Engineering a nanobody against a Fructobacillus pleckstrin homology domain

The target is a bacterial pleckstrin homology domain-containing protein from Fructobacillus, or possibly one domain of it: MENRVYIQQNQLVVEPVGLNKLTTLKTHLIFPITHVAGASLDSGILADPKGLRAGGTHTANYWGGSFHQNNETTFYNVKANEIPVVIQLQNEKYDRLVLGVKNPEQLVQSINNQL

The starting binder is a nanobody (VHH) of 124 residues: DVQLVESGGGLVHPGGSLRLSCAASGRTSGIEAMGWFRQAPGKDREFVAAIDRSEGSTYYADSVQGRFTISRDNDKNSVYLQMNSLKPEDTAVYYCAAVVAVRLGGGDTYPLYWGRGTQVTVSS

Predicted starting complex, target first:
């Protein structure tokens, strides 16, 4: 589990766990829930080209931090062997988040029920 | 506060080895993870390696995987970076970093602390 993700006070809060604060250079990401367009599971997204690393970390089995491609910025914090949660954003510097979490199906349902 | 002091940098020929050390002092009980970053002239600071305190899980940048090994000594609040098969491209200032949990009555915060850096130069 690379992230703790929850909704509090109408904000989506993403907290990289432990050393993932170093590998992403983020201790928290916070977005108004009104800036969240939706959440889904997408195991195929990790096979896609991720573009230029902008303060991110890339290994054979892990992706962390910010990546730019096609005029979009994506925040990754996920291992290759996980089913990532993809959270689409609007009106933010990140266009989407790609996250490894403990209970991905429950998180997707929780987010989408609050949109 | 936590203070981080790096040591072990220096000049080495390509193919050589160096071992960097980072000792943490101050309020070290909250350290959750430590790691290494580097910055070459004219480039952005980049991640090198990290290790967590509790499980010993490690992460390495692709550029150093298989050549560098991070290790820890929790009793000394220290981490080490063994750098083997050094290349000119490894030339940089190497910075130690730590994530420290600060527990407050109303909630926890997780500040990052940085060392001053140690120069590594790989040159023939």
């Amino acid at each position: 589990m690379e992230n703790r993700v929850y909704i509090q006070q109408n904000q989506l809060v993403v907290e990289p766990v432990g050393l993932n604060k170093l590998t992403t250079l983020k201790t928290h990401l916070i977005f108004p829930i009104t800036h969240v367009a939706g959440a889904s599971l997408d195991s195929g997204i990790l096979a896609d080209p991720k573009g230029l690393r902008a303060g991110g970390t890339h290994t054979a089995n892990y992706w962390g931090g910010s990546f730019h491609q096609n005029n979009e910025t994506t925040f990754y914090n996920v291992k290759a062997n996980e089913i990532p949660v993809v959270i689409q954003l609007q009106n933010e510097k990140y266009d989407r988040l790609v996250l490894g979490v403990k209970n991905p199906e429950q998180l997707v349902q929780s987010i989408n029920n609050q949109l | 506060d936590v203070q981080l002091v790096e040591s072990g940098g220096g000049l080495v020929h390509p193919g050589g080895s160096l071992r960097l050390s980072c000792a943490a002092s101050g309020r070290t009980s909250g350290i959750e993870a430590m790691g290494w970053f580097r910055q070459a002239p004219g480039k952005d600071r980049e991640f090198v390696a990290a290790i967590d305190r509790s499980e010993g899980s490690t992460y390495y940048a692709d550029s150093v995987q298989g050549r560098f090994t991070i290790s820890r000594d929790n009793d000394k609040n220290s981490v080490y970076l063994q750098m083997n098969s050094l290349k000119p491209e490894d030339t940089a200032v190497y910075y130690c970093a730590a994530v420290v949990a600060v527990r407050l009555g109303g909630g926890d915060t997780y500040p990052l602390y940085w060392g001053r850096g140690t120069q590594v130069t790989v040159s023939s």

Both chains are numbered sequentially, without an antibody numbering scheme. Every complex described here is a model, and every binding outcome is computed rather than measured.

The site on the target comprises helical residues Leu19, Lys21, Leu22 and Thr23, strand residues Glu15, Thr57, Thr59 and Tyr62, and loop residues Gly18, Leu25, Thr27 and Ala60. At the outset, the binder's CDR1 and CDR2 meet Leu19, while CDR3 reaches Lys21, Leu22 and Thr27. The binder's framework also takes part: Phe37 and Trp114 lie against Leu25, Phe47 rests on Thr23 and Thr57, and Asp62 hydrogen-bonds to target His58 and Ala60.

Each design is compared with the parent sequence, the best one up to that point. Replacements are always in the binder.

Design 1. Tyr59Phe alters a CDR2 residue that rests on target Leu19, Thr23 and Tyr62. Engineered into the starting binder, it tightens predicted binding. The ring keeps those partners and adds target Thr59. Elsewhere, binder Glu32 gains a salt bridge to target Lys21 and Tyr110 reaches Thr27, while Asp52 leaves Leu19 and Asp62 loses its hydrogen bond to the His58 side chain. Removing the hydroxyl probably suits this largely nonpolar patch. Phe59 enters the parent sequence.

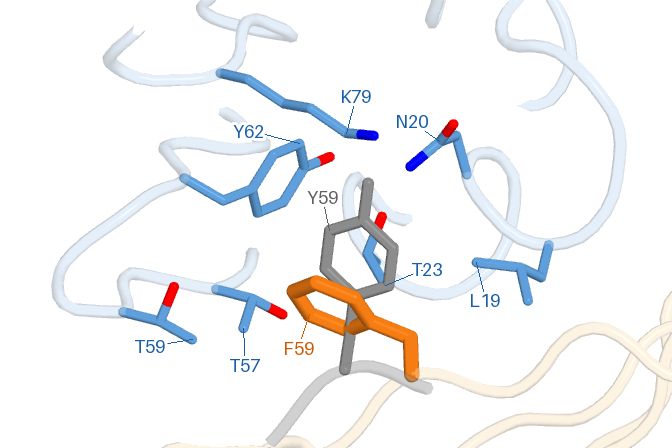
Tyr59Phe beside target Leu19, Thr23, Thr59 and Tyr62, with the old side chain gray, the new one orange and target residues blue. In every panel, a dashed line is a polar contact in that particular model; the text counts only contacts that most of the models share.

Design 2. Arg53Trp/Leu112Ile changes a CDR2 residue with no lasting target contact and a CDR3 residue touching target Thr27. The predicted binding verdict is an improvement. Trp53 also stays clear of the target, but Ile112 adds Leu22 and Leu25. Its branched shape may fit these leucines better, although the two replacements are not tested separately. Both are carried forward.

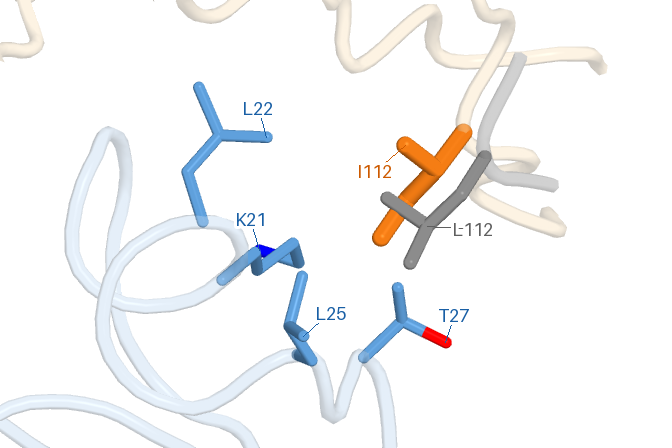
Leu112Ile near target Leu22, Leu25 and Thr27.

Design 3. Glu32Asp/Phe59Ala shortens both the CDR1 partner of target Lys21 and the ring lying on Leu19, Thr23, Thr59 and Tyr62. The variant is predicted to be an impaired binder. Asp32 preserves the salt bridge and binder Ala50 picks up Leu22, but Ala59 reaches only Leu19. The lost ring surface is the likelier cause, and the parent sequence stands.

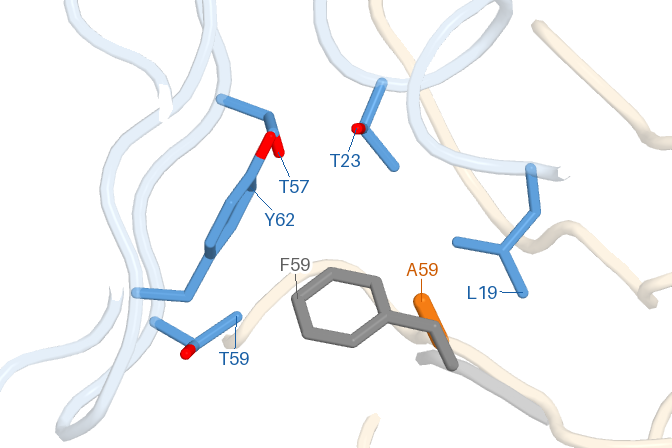
Phe59Ala with target Leu19, Thr23, Thr59 and Tyr62.

Design 4. Val102Thr/Thr109Arg/Pro111Ser changes three CDR3 residues, none in steady contact with the target. When these are introduced, predicted binding improves. Of the new residues, only Ser111 even brushes the target, at Thr27. Binder Ala50 now meets Leu19, and Glu32 meets Gly18 while approaching the like-charged Glu15. Tyr110 loses a contact with target His28, and Ile112 one with Leu22. These shifts do not clearly explain the gain, which may reflect a change in loop shape. All three replacements join the parent sequence.

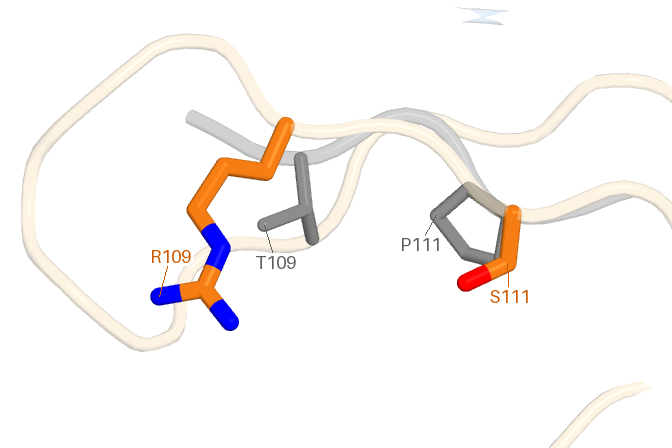
Pro111Ser and Thr109Arg, with no target residue close enough to be drawn.

Design 5. Tyr110Gln replaces a CDR3 ring that lies against target Lys21 and Thr27. The prediction reads as a loss in affinity. Glutamine touches the same residues, although binder Glu32 draws away from Gly18 and Glu15. A broad ring probably covers the lysine's hydrocarbon stem better than a flexible amide does. Tyr110 stays.

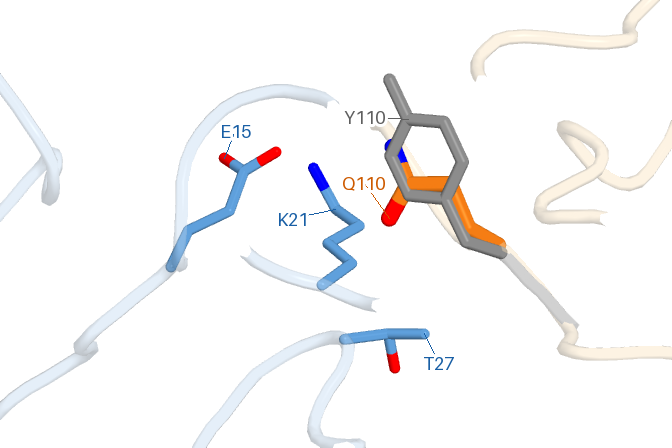
Tyr110Gln near target Glu15, Lys21 and Thr27.

Design 6. Ile51Leu/Tyr110Ile combines a CDR2 residue that grazes target Leu19 with the same ring on Lys21 and Thr27. Built into the parent sequence, the pair greatly loosens predicted binding and is discarded. Both new residues keep the old partners, while binder Glu32 loses Gly18. Together with design 5, this suggests that position 110 needs more than a nonpolar side chain, though Leu51 may share the blame.

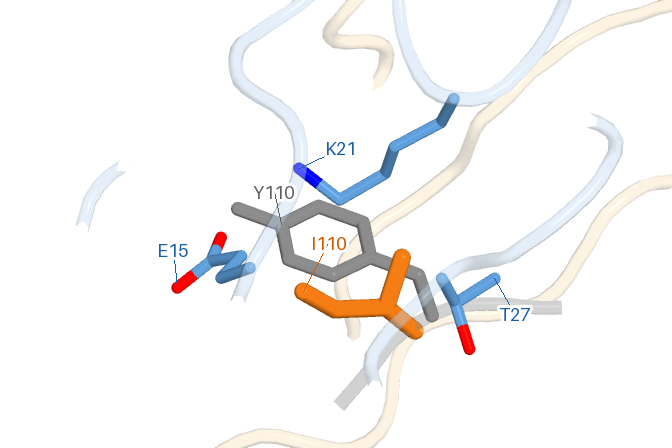
Tyr110Ile near target Glu15, Lys21 and Thr27.

Design 7. Ile31Leu/Phe59Tyr/Ile112Leu alters a CDR1 residue without steady contact and restores the original residues at the Leu19–Tyr62 patch and beside target Leu25 and Thr27. The computed verdict is much worse binding. Leu112 keeps its partners, but Tyr59 loses target Thr23 and Thr59. Binder Phe37 also leaves Leu22, and Ala50 leaves Leu19. Looser nonpolar packing is a plausible cause, and none of the replacements is kept.

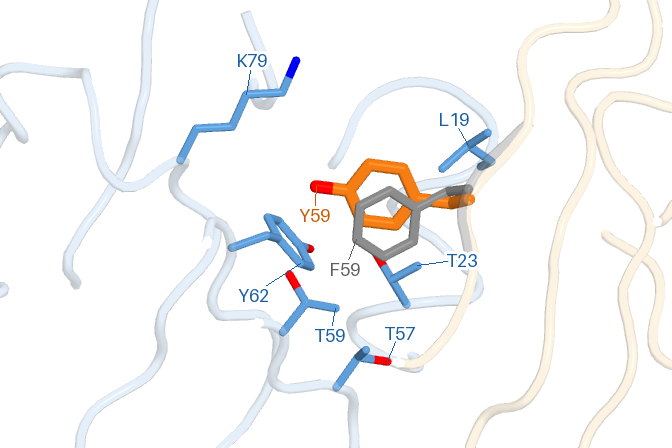
Phe59Tyr with target Leu19, Thr23, Thr59 and Tyr62.

Design 8. Ala50Tyr enlarges a small CDR2 residue that sits against target Leu19. This variant is predicted to be a severely impaired binder, and modelling finds no reliable arrangement of the complex. There is probably too little room for a ring so close to the target helix. Ala50 stays.

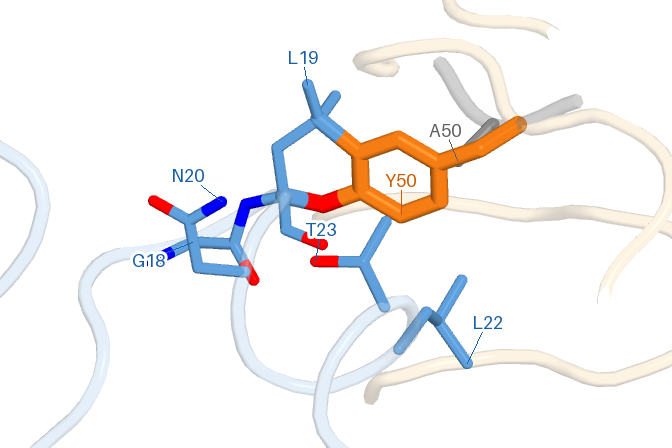
Ala50Tyr beside target Leu19, Leu22 and Thr23.

Design 9. Phe59Ile/Ala97Tyr/Tyr110Phe changes the ring on the Leu19–Tyr62 patch, a CDR3 alanine that grazes target Leu22, and the ring on Lys21 and Thr27. With these in place, predicted binding declines sharply. Ile59 and Phe110 keep their partners, and Tyr97 contacts Leu22 and Leu25 and hydrogen-bonds to the Leu22 backbone. However, Leu22 trades binder Phe37 for Ala33, and Glu32 leaves Gly18. Tyr97 may gain its contacts by disturbing the existing fit, but its effect is not isolated. The set is rejected.

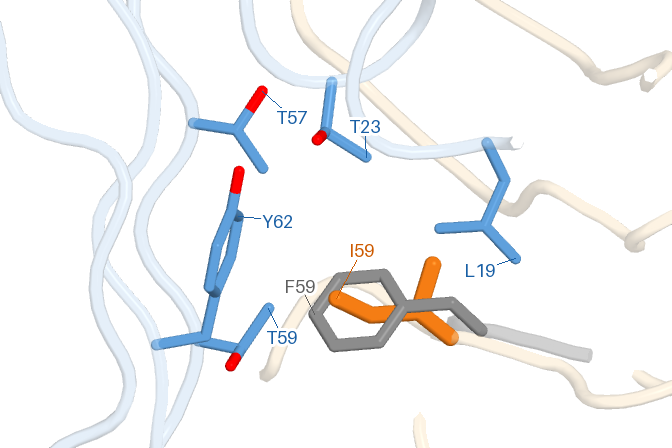
Phe59Ile with target Leu19, Thr23, Thr59 and Tyr62.

Design 10. Gly35Ile/Ser57Asn enlarges a CDR1 residue at the edge of target Leu22 and a CDR2 residue at the edge of Leu19. The expected result is a large loss in affinity, with no dependable binding mode. Isoleucine may fill space that Leu22 needs, though Asn57 could contribute. The parent sequence is unchanged.

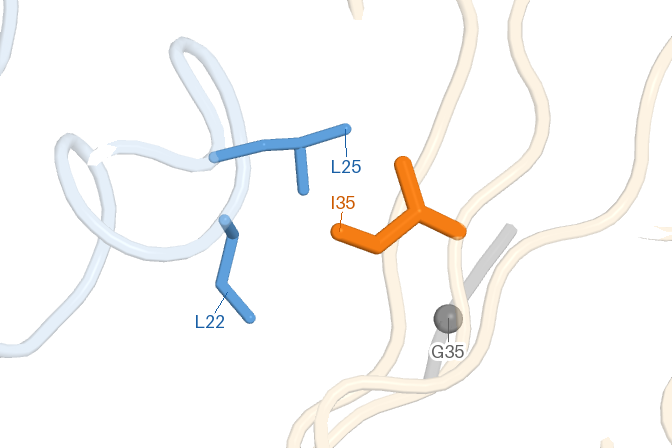
Gly35Ile near target Leu22 and Leu25.

Design 11. Gly35Lys/Thr58Gly/Ile112Phe changes residues that lightly touch target Leu22 and Leu19, respectively, and the isoleucine on Leu25 and Thr27. Engineered into the parent sequence, they greatly weaken predicted binding, and the complex cannot be placed with confidence. A charge beside Leu22, a more flexible CDR2 or crowding by Phe112 could each be responsible. None is retained.

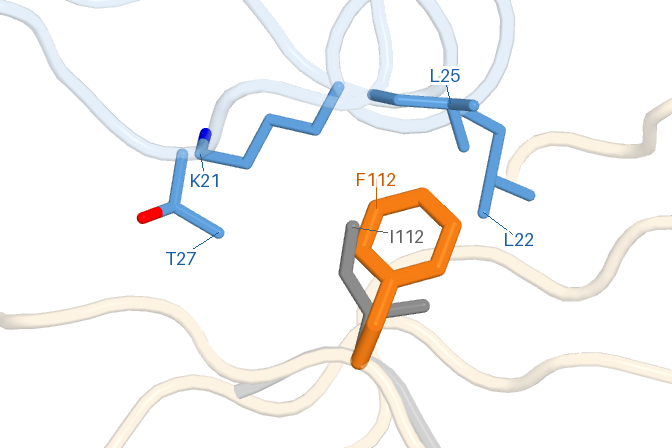
Ile112Phe, with the variant laid onto the earlier design's pose, near target Leu22, Leu25 and Thr27.

Design 12. Ser57Lys/Phe59Leu replaces the serine that skims target Leu19 and the ring on Leu19, Thr23, Thr59 and Tyr62. The predicted verdict is worsened binding. Lys57 lies near the like-charged target Lys79, Leu59 loses target Thr59, and Leu19 exchanges binder Ala50 for Asp52. Repulsion and reduced coverage may both matter. The pair is dropped.

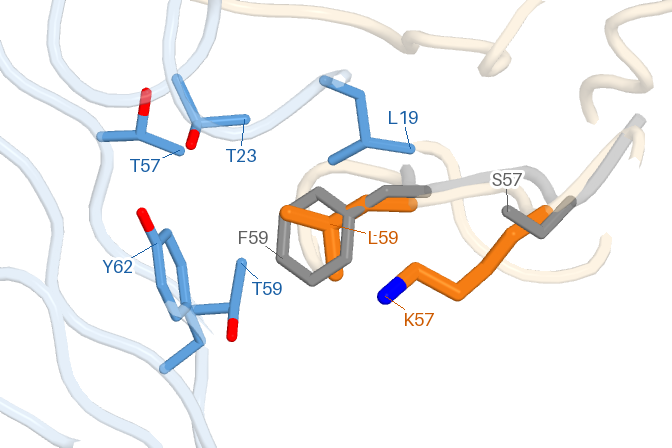
Phe59Leu and Ser57Lys with target Leu19, Thr23, Thr59 and Tyr62.

Design 13. Ala97Gly/Val99Asp/Ser111Asn alters CDR3, where Val99 rests on target Lys21 and Leu22, and Ala97 and Ser111 just reach Leu22 and Thr27, respectively. The variant is modelled as a far poorer binder. The new residues keep those partners and Ile112 regains Leu22, but Glu32 loses Gly18 and its salt bridge to Lys21. Asp99 puts a charge against a leucine, which is probably costly even with a lysine nearby. The parent sequence stands.

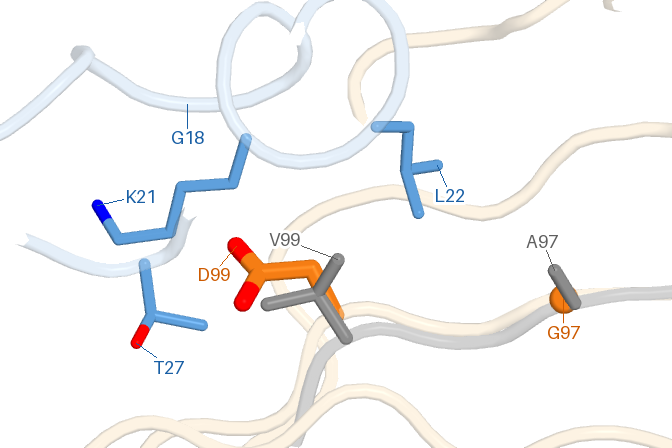
Val99Asp and Ala97Gly near target Lys21, Leu22 and Thr27.

Design 14. Glu32Tyr/Arg109Pro/Ile112Leu changes the salt-bridge partner of target Lys21, a CDR3 residue without steady contact, and the isoleucine on Leu25 and Thr27. When they are introduced, predicted binding falls steeply and no convincing complex emerges. Tyrosine cannot supply the negative charge, and proline may distort the loop, but the causes cannot be separated. All three are discarded.

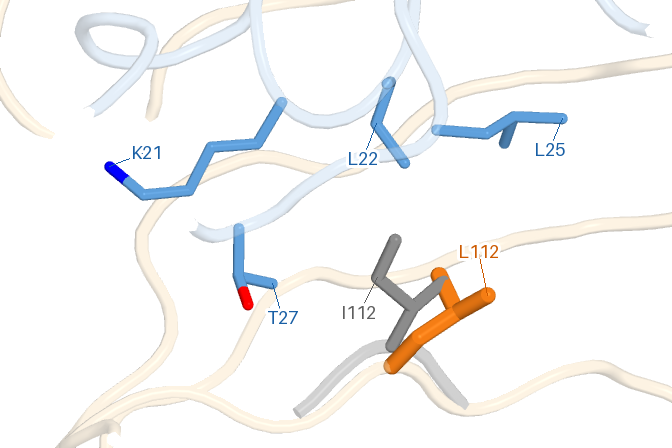
Ile112Leu, with the variant laid onto the earlier design's pose, near target Leu22, Leu25 and Thr27.

Design 15. Ala50Asp puts a carboxylate in place of the methyl group against target Leu19. The prediction is a large loss in affinity, again without a reliable binding mode. Burying a charge beside a leucine is probably unfavorable. Taken with design 8, this suggests that position 50 needs to be both small and nonpolar, and alanine remains.

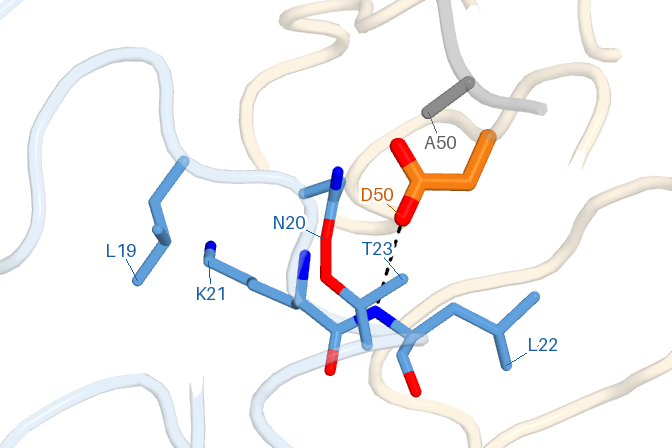
Ala50Asp beside target Leu19, Leu22 and Thr23.

Design 16. Asp52Glu/Phe59Leu/Tyr110Phe changes a CDR2 residue grazing target Gly18 and Leu19, along with the rings on the Leu19–Tyr62 patch and on Lys21 and Thr27. Added to the parent sequence, the set loosens predicted binding. Glu52 brushes only Leu19, Phe110 keeps its partners, and binder Ala50 loses Leu19. Leu59 misses target Thr59, as in design 12, so it may again cover too little. None is carried forward.

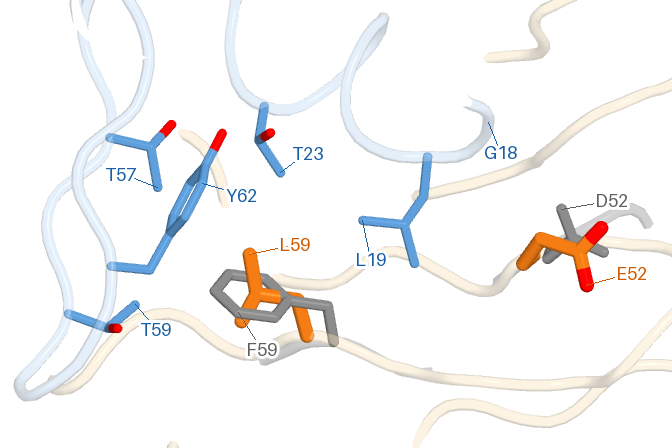
Phe59Leu and Asp52Glu with target Gly18, Leu19, Thr23, Thr59 and Tyr62.

Design 17. Gly35Ala/Asp52Pro/Ala97Gly alters three residues in slight contact, Gly35 and Ala97 with target Leu22, and Asp52 with Gly18 and Leu19. The computed verdict is much weaker binding. Ala35 and Ile112 now press on Leu22 and Pro52 on Leu19, yet Glu32 loses Gly18 and the Lys21 salt bridge. The added packing may come at the price of shifting CDR1. Design 13 shares both Gly97 and the lost bridge, although neither design isolates that replacement. The set is rejected.

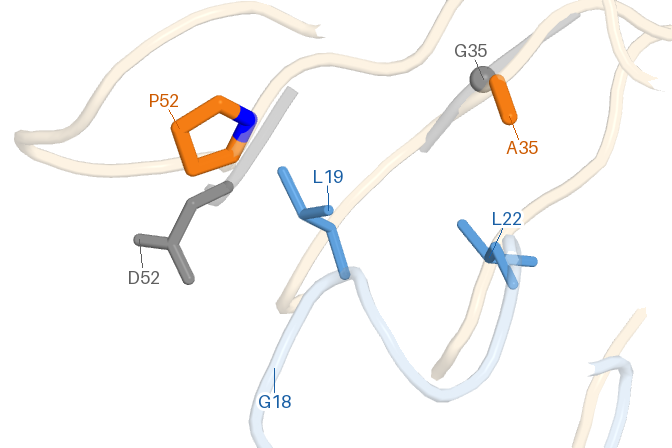
Asp52Pro and Gly35Ala near target Gly18, Leu19 and Leu22.

Design 18. Phe59Tyr/Thr102Val restores the starting residues on the Leu19–Tyr62 patch and at a CDR3 position without steady contact. The variant is predicted to be a greatly impaired binder. Tyr59 keeps all of the phenylalanine's partners and even hydrogen-bonds to target Thr59, while Val102 stays clear of the target, so contacts do not explain the loss. It agrees with the preference for phenylalanine in design 1, though Thr102 may matter too. The parent sequence stands.

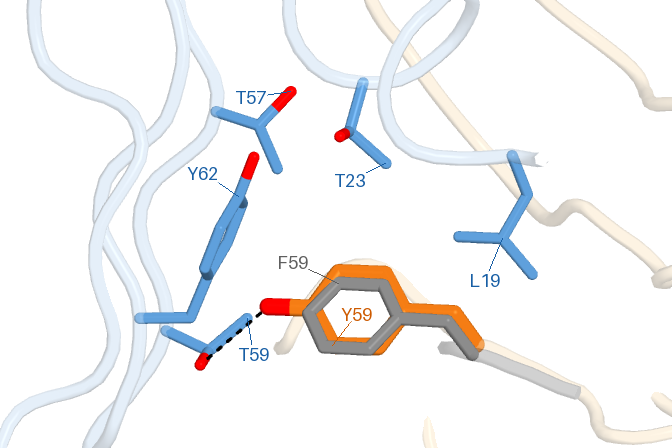
Phe59Tyr with target Leu19, Thr23, Thr59 and Tyr62.

Design 19. Glu32His replaces the CDR1 residue that pairs with target Lys21, touches Gly18 and lies near Glu15. When it is introduced, predicted binding declines sharply. His32 instead contacts target Gly55 and hydrogen-bonds to its backbone, and binder Ala50 loses Leu19. The change of partners suggests that the binder shifts once the salt bridge is gone. Glu32 stays.

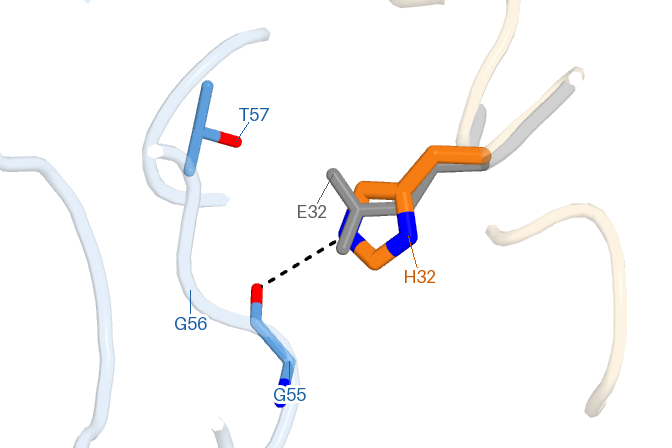
Glu32His, with the old binder laid onto the new pose, near target Gly55, Gly56 and Thr57.

The best sequence is that of design 4, which carries Arg53Trp/Tyr59Phe/Val102Thr/Thr109Arg/Pro111Ser/Leu112Ile. It is predicted to bind far better than the starting nanobody, and its interface is modelled with confidence.

Its sequence is: DVQLVESGGGLVHPGGSLRLSCAASGRTSGIEAMGWFRQAPGKDREFVAAIDWSEGSTFYADSVQGRFTISRDNDKNSVYLQMNSLKPEDTAVYYCAAVVATRLGGGDRYSIYWGRGTQVTVSS

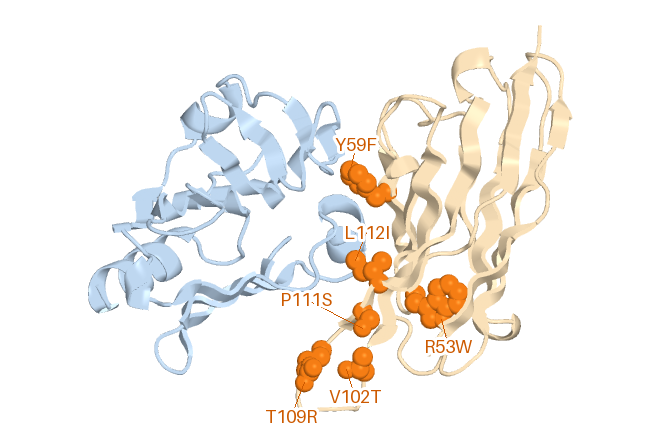
The whole final complex, with the target pale blue, the binder pale orange and the side chains that differ from the start shown as orange spheres.

For this target, the predictions favor close nonpolar packing around Leu19, Leu22 and Leu25, with an acidic residue, binder Glu32, paired to Lys21. Phenylalanine is preferred at binder position 59, covering target Leu19, Thr23, Thr59 and Tyr62. Tyrosine at 110 suits Lys21 and Thr27, and alanine at 50 suits Leu19. The best design also has nonpolar Ala33, Val99 and Ile112 against the leucines, and retains framework Phe37, Phe47, Asp62 and Trp114.

The predictions argue against bulk or charge at binder position 50, a nonaromatic residue at 110, and loss of the acid at 32. Less certainly, because the evidence comes from combined replacements, they favor keeping Gly35 and Ala97 and avoiding a positive charge at 57 or a negative one at 99. Extra contacts alone are a poor guide, since several designs gain them and still lose predicted affinity.